Mutational analysis of a minibinder against a DUF3016 domain-containing protein

A helical glutamate stands out in the binding site of the target, a DUF3016 domain-containing protein from Pseudoalteromonadaceae. It offers the starting design, an 87-residue minibinder, a salt bridge, a packing surface and a backbone hydrogen bond. All structures and binding effects described here are computed predictions rather than measurements.

Target, possibly a single domain of the protein: MKIVKKMALAMVIALPAFAHAGEAKVKWHDFNDYRDVRPGNNSPKGAFHKNVAKSFEKHFNKLAEQLPDGYTFNVEVTELDLAGDVRFGTMNELRIIKPIYFPRIDLNYSITDKDGKVISEAKDVKLKDMGFMDRMKMGRDEAYYYDKRLISDWFEDELLPSLNLGE

Starting binder: SDEEKSKKTIIEIQELADKMSEAKRLKARMSFRKYARKNDVPDDNIRAGILVMNNLFKGKAEEVLEKMAGDLSLNLVLKKIFEKVLQ

Folding the sequences together gives this model.
Amino acid sequence: MKIVKKMALAMVIALPAFAHAGEAKVKWHDFNDYRDVRPGNNSPKGAFHKNVAKSFEKHFNKLAEQLPDGYTFNVEVTELDLAGDVRFGTMNELRIIKPIYFPRIDLNYSITDKDGKVISEAKDVKLKDMGFMDRMKMGRDEAYYYDKRLISDWFEDELLPSLNLGE
Amino acid sequence: SDEEKSKKTIIEIQELADKMSEAKRLKARMSFRKYARKNDVPDDNIRAGILVMNNLFKGKAEEVLEKMAGDLSLNLVLKKIFEKVLQ
Repeated sequence: MKIVKKMALAMVIALPAFAHAGEAKVKWHDFNDYRDVRPGNNSPKGAFHKNVAKSFEKHFNKLAEQLPDGYTFNVEVTELDLAGDVRFGTMNELRIIKPIYFPRIDLNYSITDKDGKVISEAKDVKLKDMGFMDRMKMGRDEAYYYDKRLISDWFEDELLPSLNLGE
Repeated sequence: SDEEKSKKTIIEIQELADKMSEAKRLKARMSFRKYARKNDVPDDNIRAGILVMNNLFKGKAEEVLEKMAGDLSLNLVLKKIFEKVLQ
């Protein structure tokens, strides 16, 4: 088993960008209507929301790479509650990570094939990880790690296995 | 050499990939991820393996060979997964 851990995949990043895979299209609601996407007092709200959107869109697209070429993972984020909570009433309002501030995301989705036909869809998918601090973080520090892990766990362990592409 | 064996193996798995339906290709991706997660492969390396498979599914073995020369362990894992999926 240690032979697999020696896989030298650093060169894969240099693979041609034109190698197509599935992609994601994300529809956001007004970020001010989400439960918790607050930056605290050290970042402009509008800039923070744009950063959150860009970061999560990149993550959704990374997951969609596991779909066949021409397929689209269409996501509407209907609720977002980032892991942690912003402490108020101090000079430095920072996001504090504690077990009671678990991540939550609600979404509607569809998977469309290369002809635009819907092959999977669901509404009101409610994701939360109330035990999110019971597992060790894997890999390096990443913005919104726990929130992204929640999405990855669901996509890879529930959505992808549920797809029936035929034989 | 390991580079020569890796290039030969990539050509072999390209031939296997060419026989796969989209359903089998999805199964191959999921099998690879499951195997890699079980063996504590870092997420960046898992993604890299998915991208290699995506390139092979597009018929791009030569481009993969340019970038992956010498990574015999990945190629052997992919070959085994593809052979099993095609059974």

This glutamate, Glu65, meets binder helix 3, while helix 2 lies against the target's nonpolar Leu160, Pro161, Leu163 and Leu165. Each mutant is made from the best binder so far, the incumbent, and compared with it.

Ala23Glu replaces a helix 2 alanine that grazes target Leu165, Gly166 and Glu167. Predicted binding is reduced, and no reliable pose emerges. A larger, acidic side chain may sit poorly between a leucine and another glutamate.

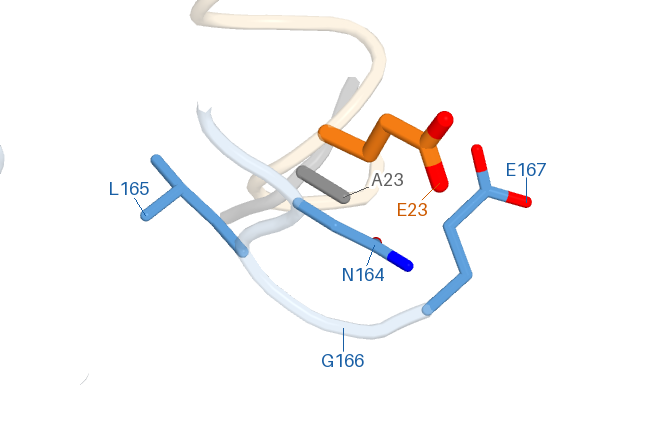
Ala23Glu near target Leu165 and Glu167, with the old side chain gray, the new one orange and target residues blue. Here and below, any dashes link polar atoms that lie close in one sampled model; the text follows the consensus of the predictions, so the two can differ.

Ser21Thr/Asp71Gln alters loop residues in light contact with target Glu167 and Met7, respectively. The modelled interface improves greatly, and this mutant becomes the incumbent. Thr21 still brushes Glu167, while Gln71 skims the target from Ala8 to Met11. Removing a charge beside this nonpolar stretch plausibly helps, although neither mutation is tested alone.

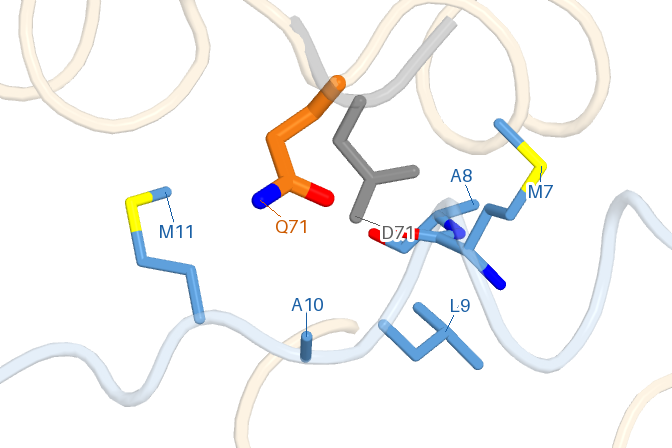
Asp71Gln beside target residues Met7 to Met11.

In Asn54Gln/Ser73Pro, the original helix 3 asparagine hydrogen-bonds to the backbone of target Glu65, and the helix 5 serine rests on target Ala8. The modelled interaction gets much weaker, leaving the binder's placement uncertain. Glutamine may be too long for that bond, or proline may disturb the local backbone.

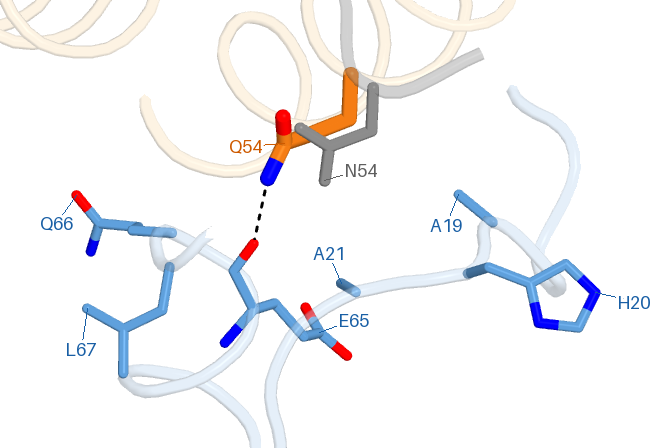
Asn54Gln with target Glu65, Gln66 and Leu67.

Ala23Glu/Asn54Thr changes the alanine, now packed against target Leu165, and the asparagine bonded to target Glu65. The pair is computed to be strongly unfavorable and yields no dependable structure. Ala23Glu was already harmful alone, and threonine may be too short to preserve the hydrogen bond.

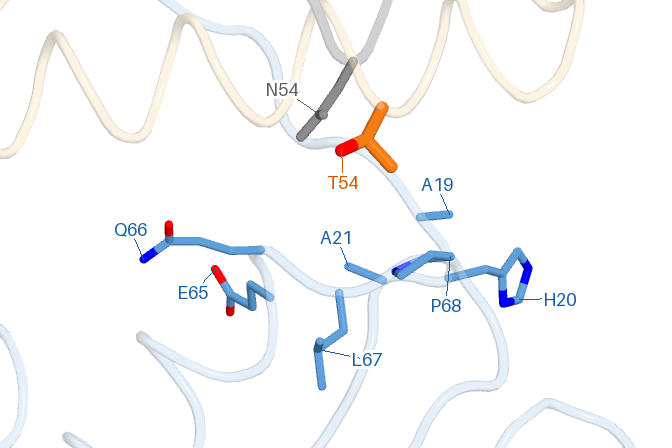
Asn54Thr with target Glu65 to Pro68.

Glu22Lys reverses the charge of a helix 2 residue lying against target Pro68. The modelled interface deteriorates sharply. The new contacts cannot be assigned, but repulsion from nearby target Lys114 is a reasonable inference.

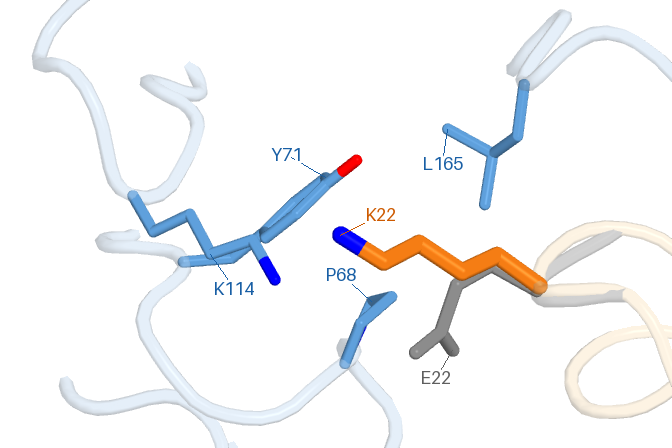
Glu22Lys, laid onto the earlier design's pose, near target Pro68 and Lys114.

Val77Trp enlarges a helix 5 residue that just reaches target Val4. Predicted binding is greatly reduced, with no clear docking arrangement. So slight an original contact explains little, though the indole ring may lack room.

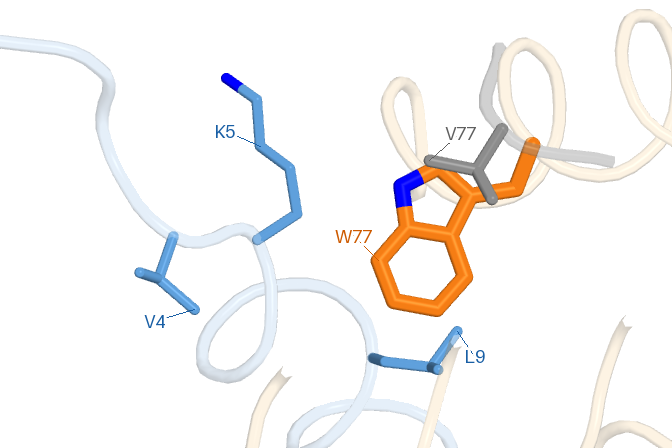
Val77Trp near target Val4, Lys5 and Leu9.

Leu26Phe/Asn55Ala replaces a helix 2 leucine nestled against target Leu163 and Leu165, and a helix 3 asparagine that touches target Phe18 and hydrogen-bonds to its backbone. The modelled interaction becomes far weaker and its geometry uncertain. Either a poorly fitting ring or the missing amide could be responsible.

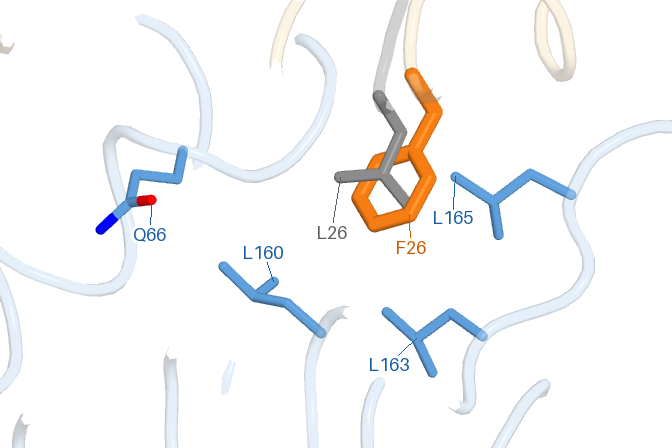
Leu26Phe among target Leu160, Leu163 and Leu165.

Glu22Asp/Asp40Gly shortens the acid on target Pro68 and removes a loop side chain with no persistent target contact. Predicted binding is improved, and both mutations are carried forward. Asp22 stays on Pro68 and gains a salt bridge to target Lys114, while binder Arg37 gains one to target Asp157. The shorter acid may position its charge better, but glycine's flexibility could also contribute.

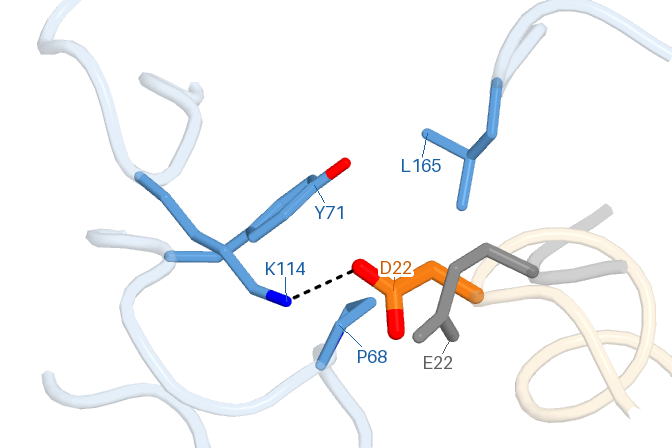
Glu22Asp with target Pro68, Tyr71 and Lys114.

Arg47Leu replaces a helix 3 arginine that leans on target Lys62 and forms a salt bridge with Glu65. The change is computed to be unfavorable. Leucine packs against both residues but cannot pair charges, and the bridge from binder Asp44 to target Arg140 also disappears. New contacts elsewhere, including binder Ile50 on Glu65, apparently fail to compensate.

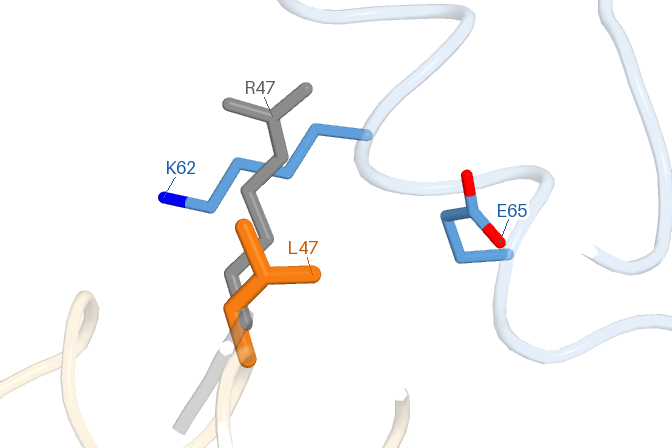
Arg47Leu beside target Lys62 and Glu65.

Ala48Trp/Lys58Gln changes helix 3 where alanine sits against target Val12 and lysine grazes target His20 and Asp69. The modelled interface deteriorates severely, and the binder cannot be placed with confidence. Crowding by tryptophan is plausible, but its effect cannot be separated from glutamine's.

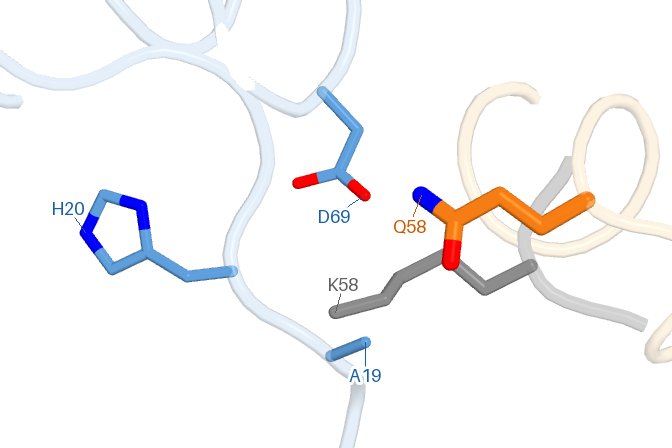
Lys58Gln near target Ala19, His20 and Asp69.

Asp22Pro/Asn45Asp replaces the aspartate engaging target Pro68 and Lys114, along with a helix 3 asparagine on target Ala10. Predicted binding falls steeply, leaving no trustworthy pose. Proline cannot keep the salt bridge, and Asp45 would bring charge to a nonpolar segment, so either may be costly.

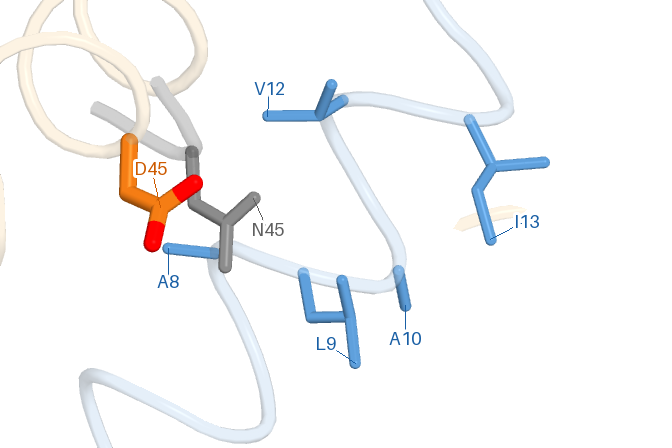
Asn45Asp beside target Leu9, Ala10 and Val12.

Arg47Leu/Ile50Ala removes the arginine contacting target Lys62 and Glu65 and trims an isoleucine lightly touching Glu65 and Gln66. The modelled interaction gets much weaker, and the complex is poorly defined. Since Ile50 packed against Glu65 when Arg47Leu stood alone, trimming it may remove a compensating contact.

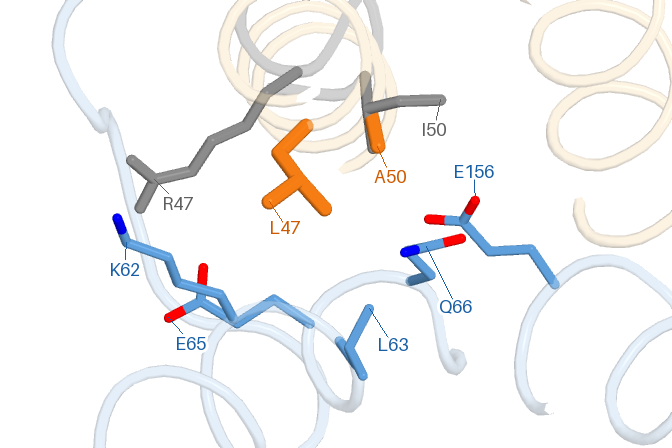
Arg47Leu/Ile50Ala with target Lys62, Glu65 and Gln66.

Lys58Arg/Lys80Leu exchanges the lysine skirting target His20 and Asp69 and a helix 5 lysine resting on target Met1. Predicted binding is reduced. In a shifted pose, Arg58 packs against target Ala19, His20 and Asp69, hydrogen-bonds to the His20 backbone and pairs with Asp69, while Leu80 has no lasting target contact. The shift or the loss at Met1 may outweigh these local gains.

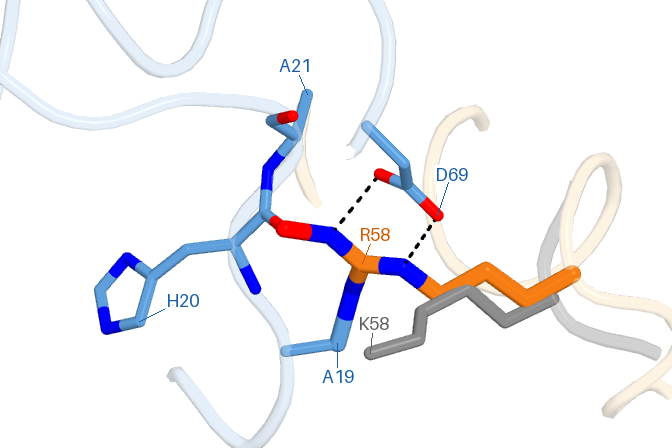
Lys58Arg with target Ala19, His20 and Asp69.

Arg33Tyr/Asn54Met replaces a helix 2 arginine, hydrogen-bonded to target Gln66 and salt-bridged to Glu156, and the asparagine on the Glu65 backbone. This combination is computed to be highly unfavorable, with no settled binding mode. Tyrosine lacks the charge and methionine the hydrogen-bond donor, and either loss could account for the result.

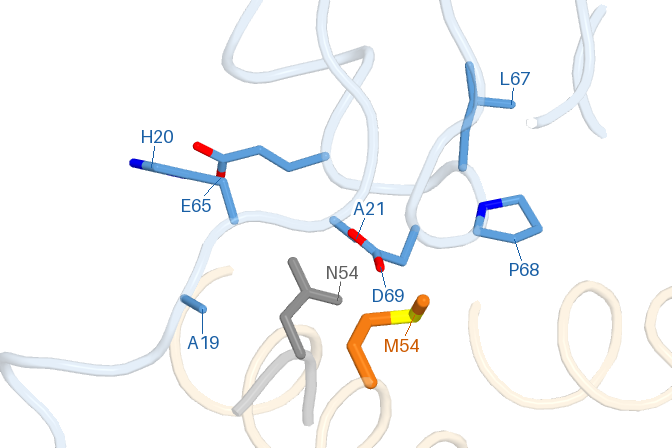
Asn54Met near target Glu65, Leu67 and Pro68.

Lys58Ala truncates the lysine at the fringe of target His20 and Asp69. The modelled interaction gets stronger, making this the incumbent. Ala58 and binder Lys60 now pack against His20, and binder Asn45 hydrogen-bonds to the backbone of target Leu9. A small side chain may allow a closer fit, consistent with the poorer glutamine and arginine mutants, although both carried another mutation.

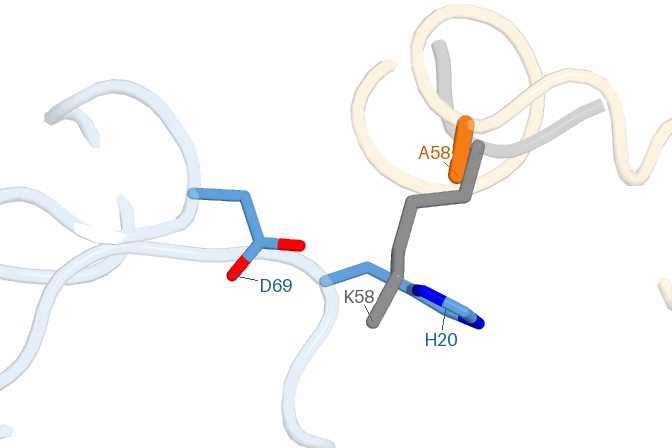
Lys58Ala beside target His20 and Asp69.

Asn39Leu alters a helix 2 residue that brushes target Lys5, Lys6 and Met7. Predicted binding is essentially unchanged, and the incumbent stays. Leucine finds no stable target partner, and binder Lys67 and Leu74 lose their packing on target Ile13 and Met11. Position 39 appears peripheral.

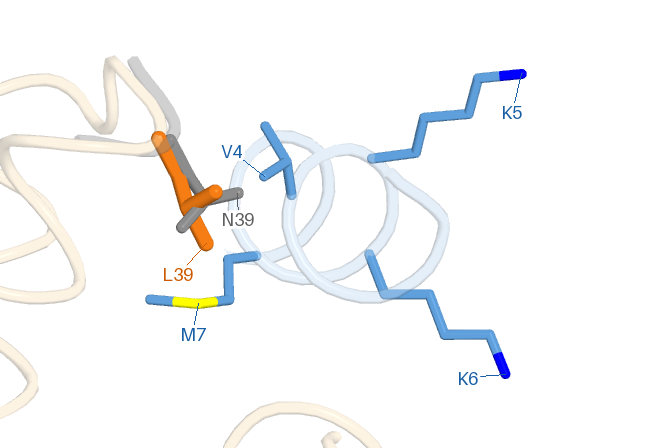
Asn39Leu near target Val4 to Met7.

Leu51Phe introduces a ring where a helix 3 leucine lies on target Glu65. The change is computed to be roughly neutral and is not kept. Phenylalanine meets target Pro16 instead, binder Leu76 gains target Ile3, and binder Lys60 leaves target His20. These exchanges may cancel out.

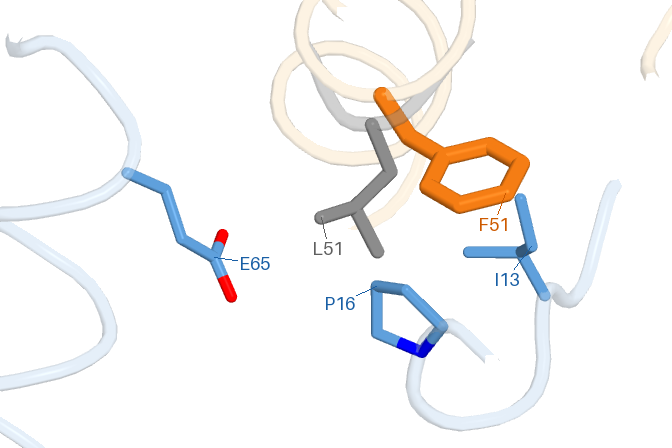
Leu51Phe with target Ile13, Pro16 and Glu65.

Leu26Trp enlarges the leucine seated on target Leu163 and Leu165. The modelled interaction is about as strong as before, so leucine is retained. Tryptophan extends to target Leu67, Pro68, Leu160 and Asn164 and hydrogen-bonds to the Leu163 backbone. However, the pose shifts, binder Asp22 loses Pro68 and Lys114, and binder Asp43 approaches the like-charged target Glu156, probably offsetting the added packing.

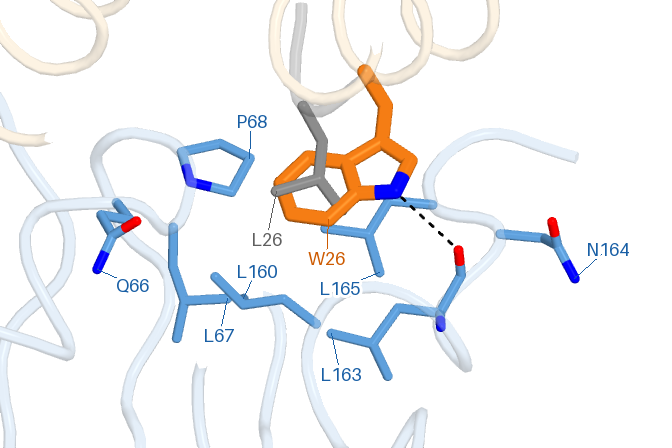
Leu26Trp among target Pro68, Leu160, Leu163 and Leu165.

The best design overall carries Ser21Thr/Glu22Asp/Asp40Gly/Lys58Ala/Asp71Gln. Its interface is modelled with confidence, and its predicted binding is greatly improved over the start.

Final binder: SDEEKSKKTIIEIQELADKMTDAKRLKARMSFRKYARKNGVPDDNIRAGILVMNNLFAGKAEEVLEKMAGQLSLNLVLKKIFEKVLQ

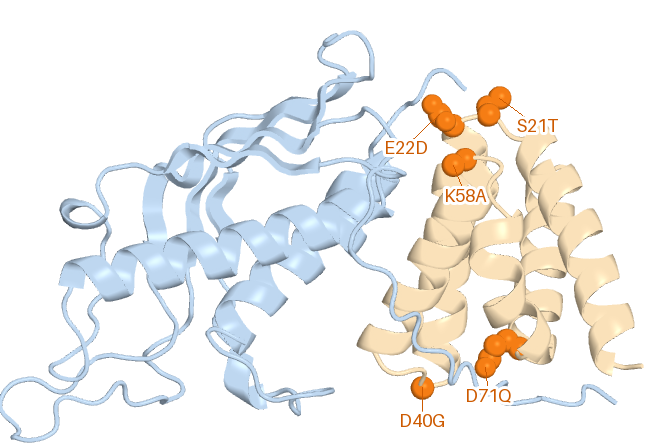
The final complex, with the target pale blue, the binder pale orange and side chains that differ from the start as orange spheres.

Against this target, the predictions favor nonpolar packing framed by complementary charges. Binder Leu26 and Met30 cover the target patch from Leu160 to Leu165, while Phe32, Tyr35, Val41, Leu74 and Val77 meet target Met7, Leu9 and Met11, with neutral Asn45 and Gln71 alongside. The preferred polar arrangement has aspartate at binder position 22 facing target Lys114, arginines at 33 and 47 facing Glu156 and Glu65, and asparagine at 54 on the Glu65 backbone, although positions 33 and 54 were changed only in combinations. Alanine is favored at 23 and 58.

The predictions disfavor lysine at 22, glutamate at 23, loss of the charge at 47 and tryptophan at 77. Tryptophan at 26 and phenylalanine at 51 are tolerated without benefit, which suggests that a new contact is worth little when it displaces an existing one.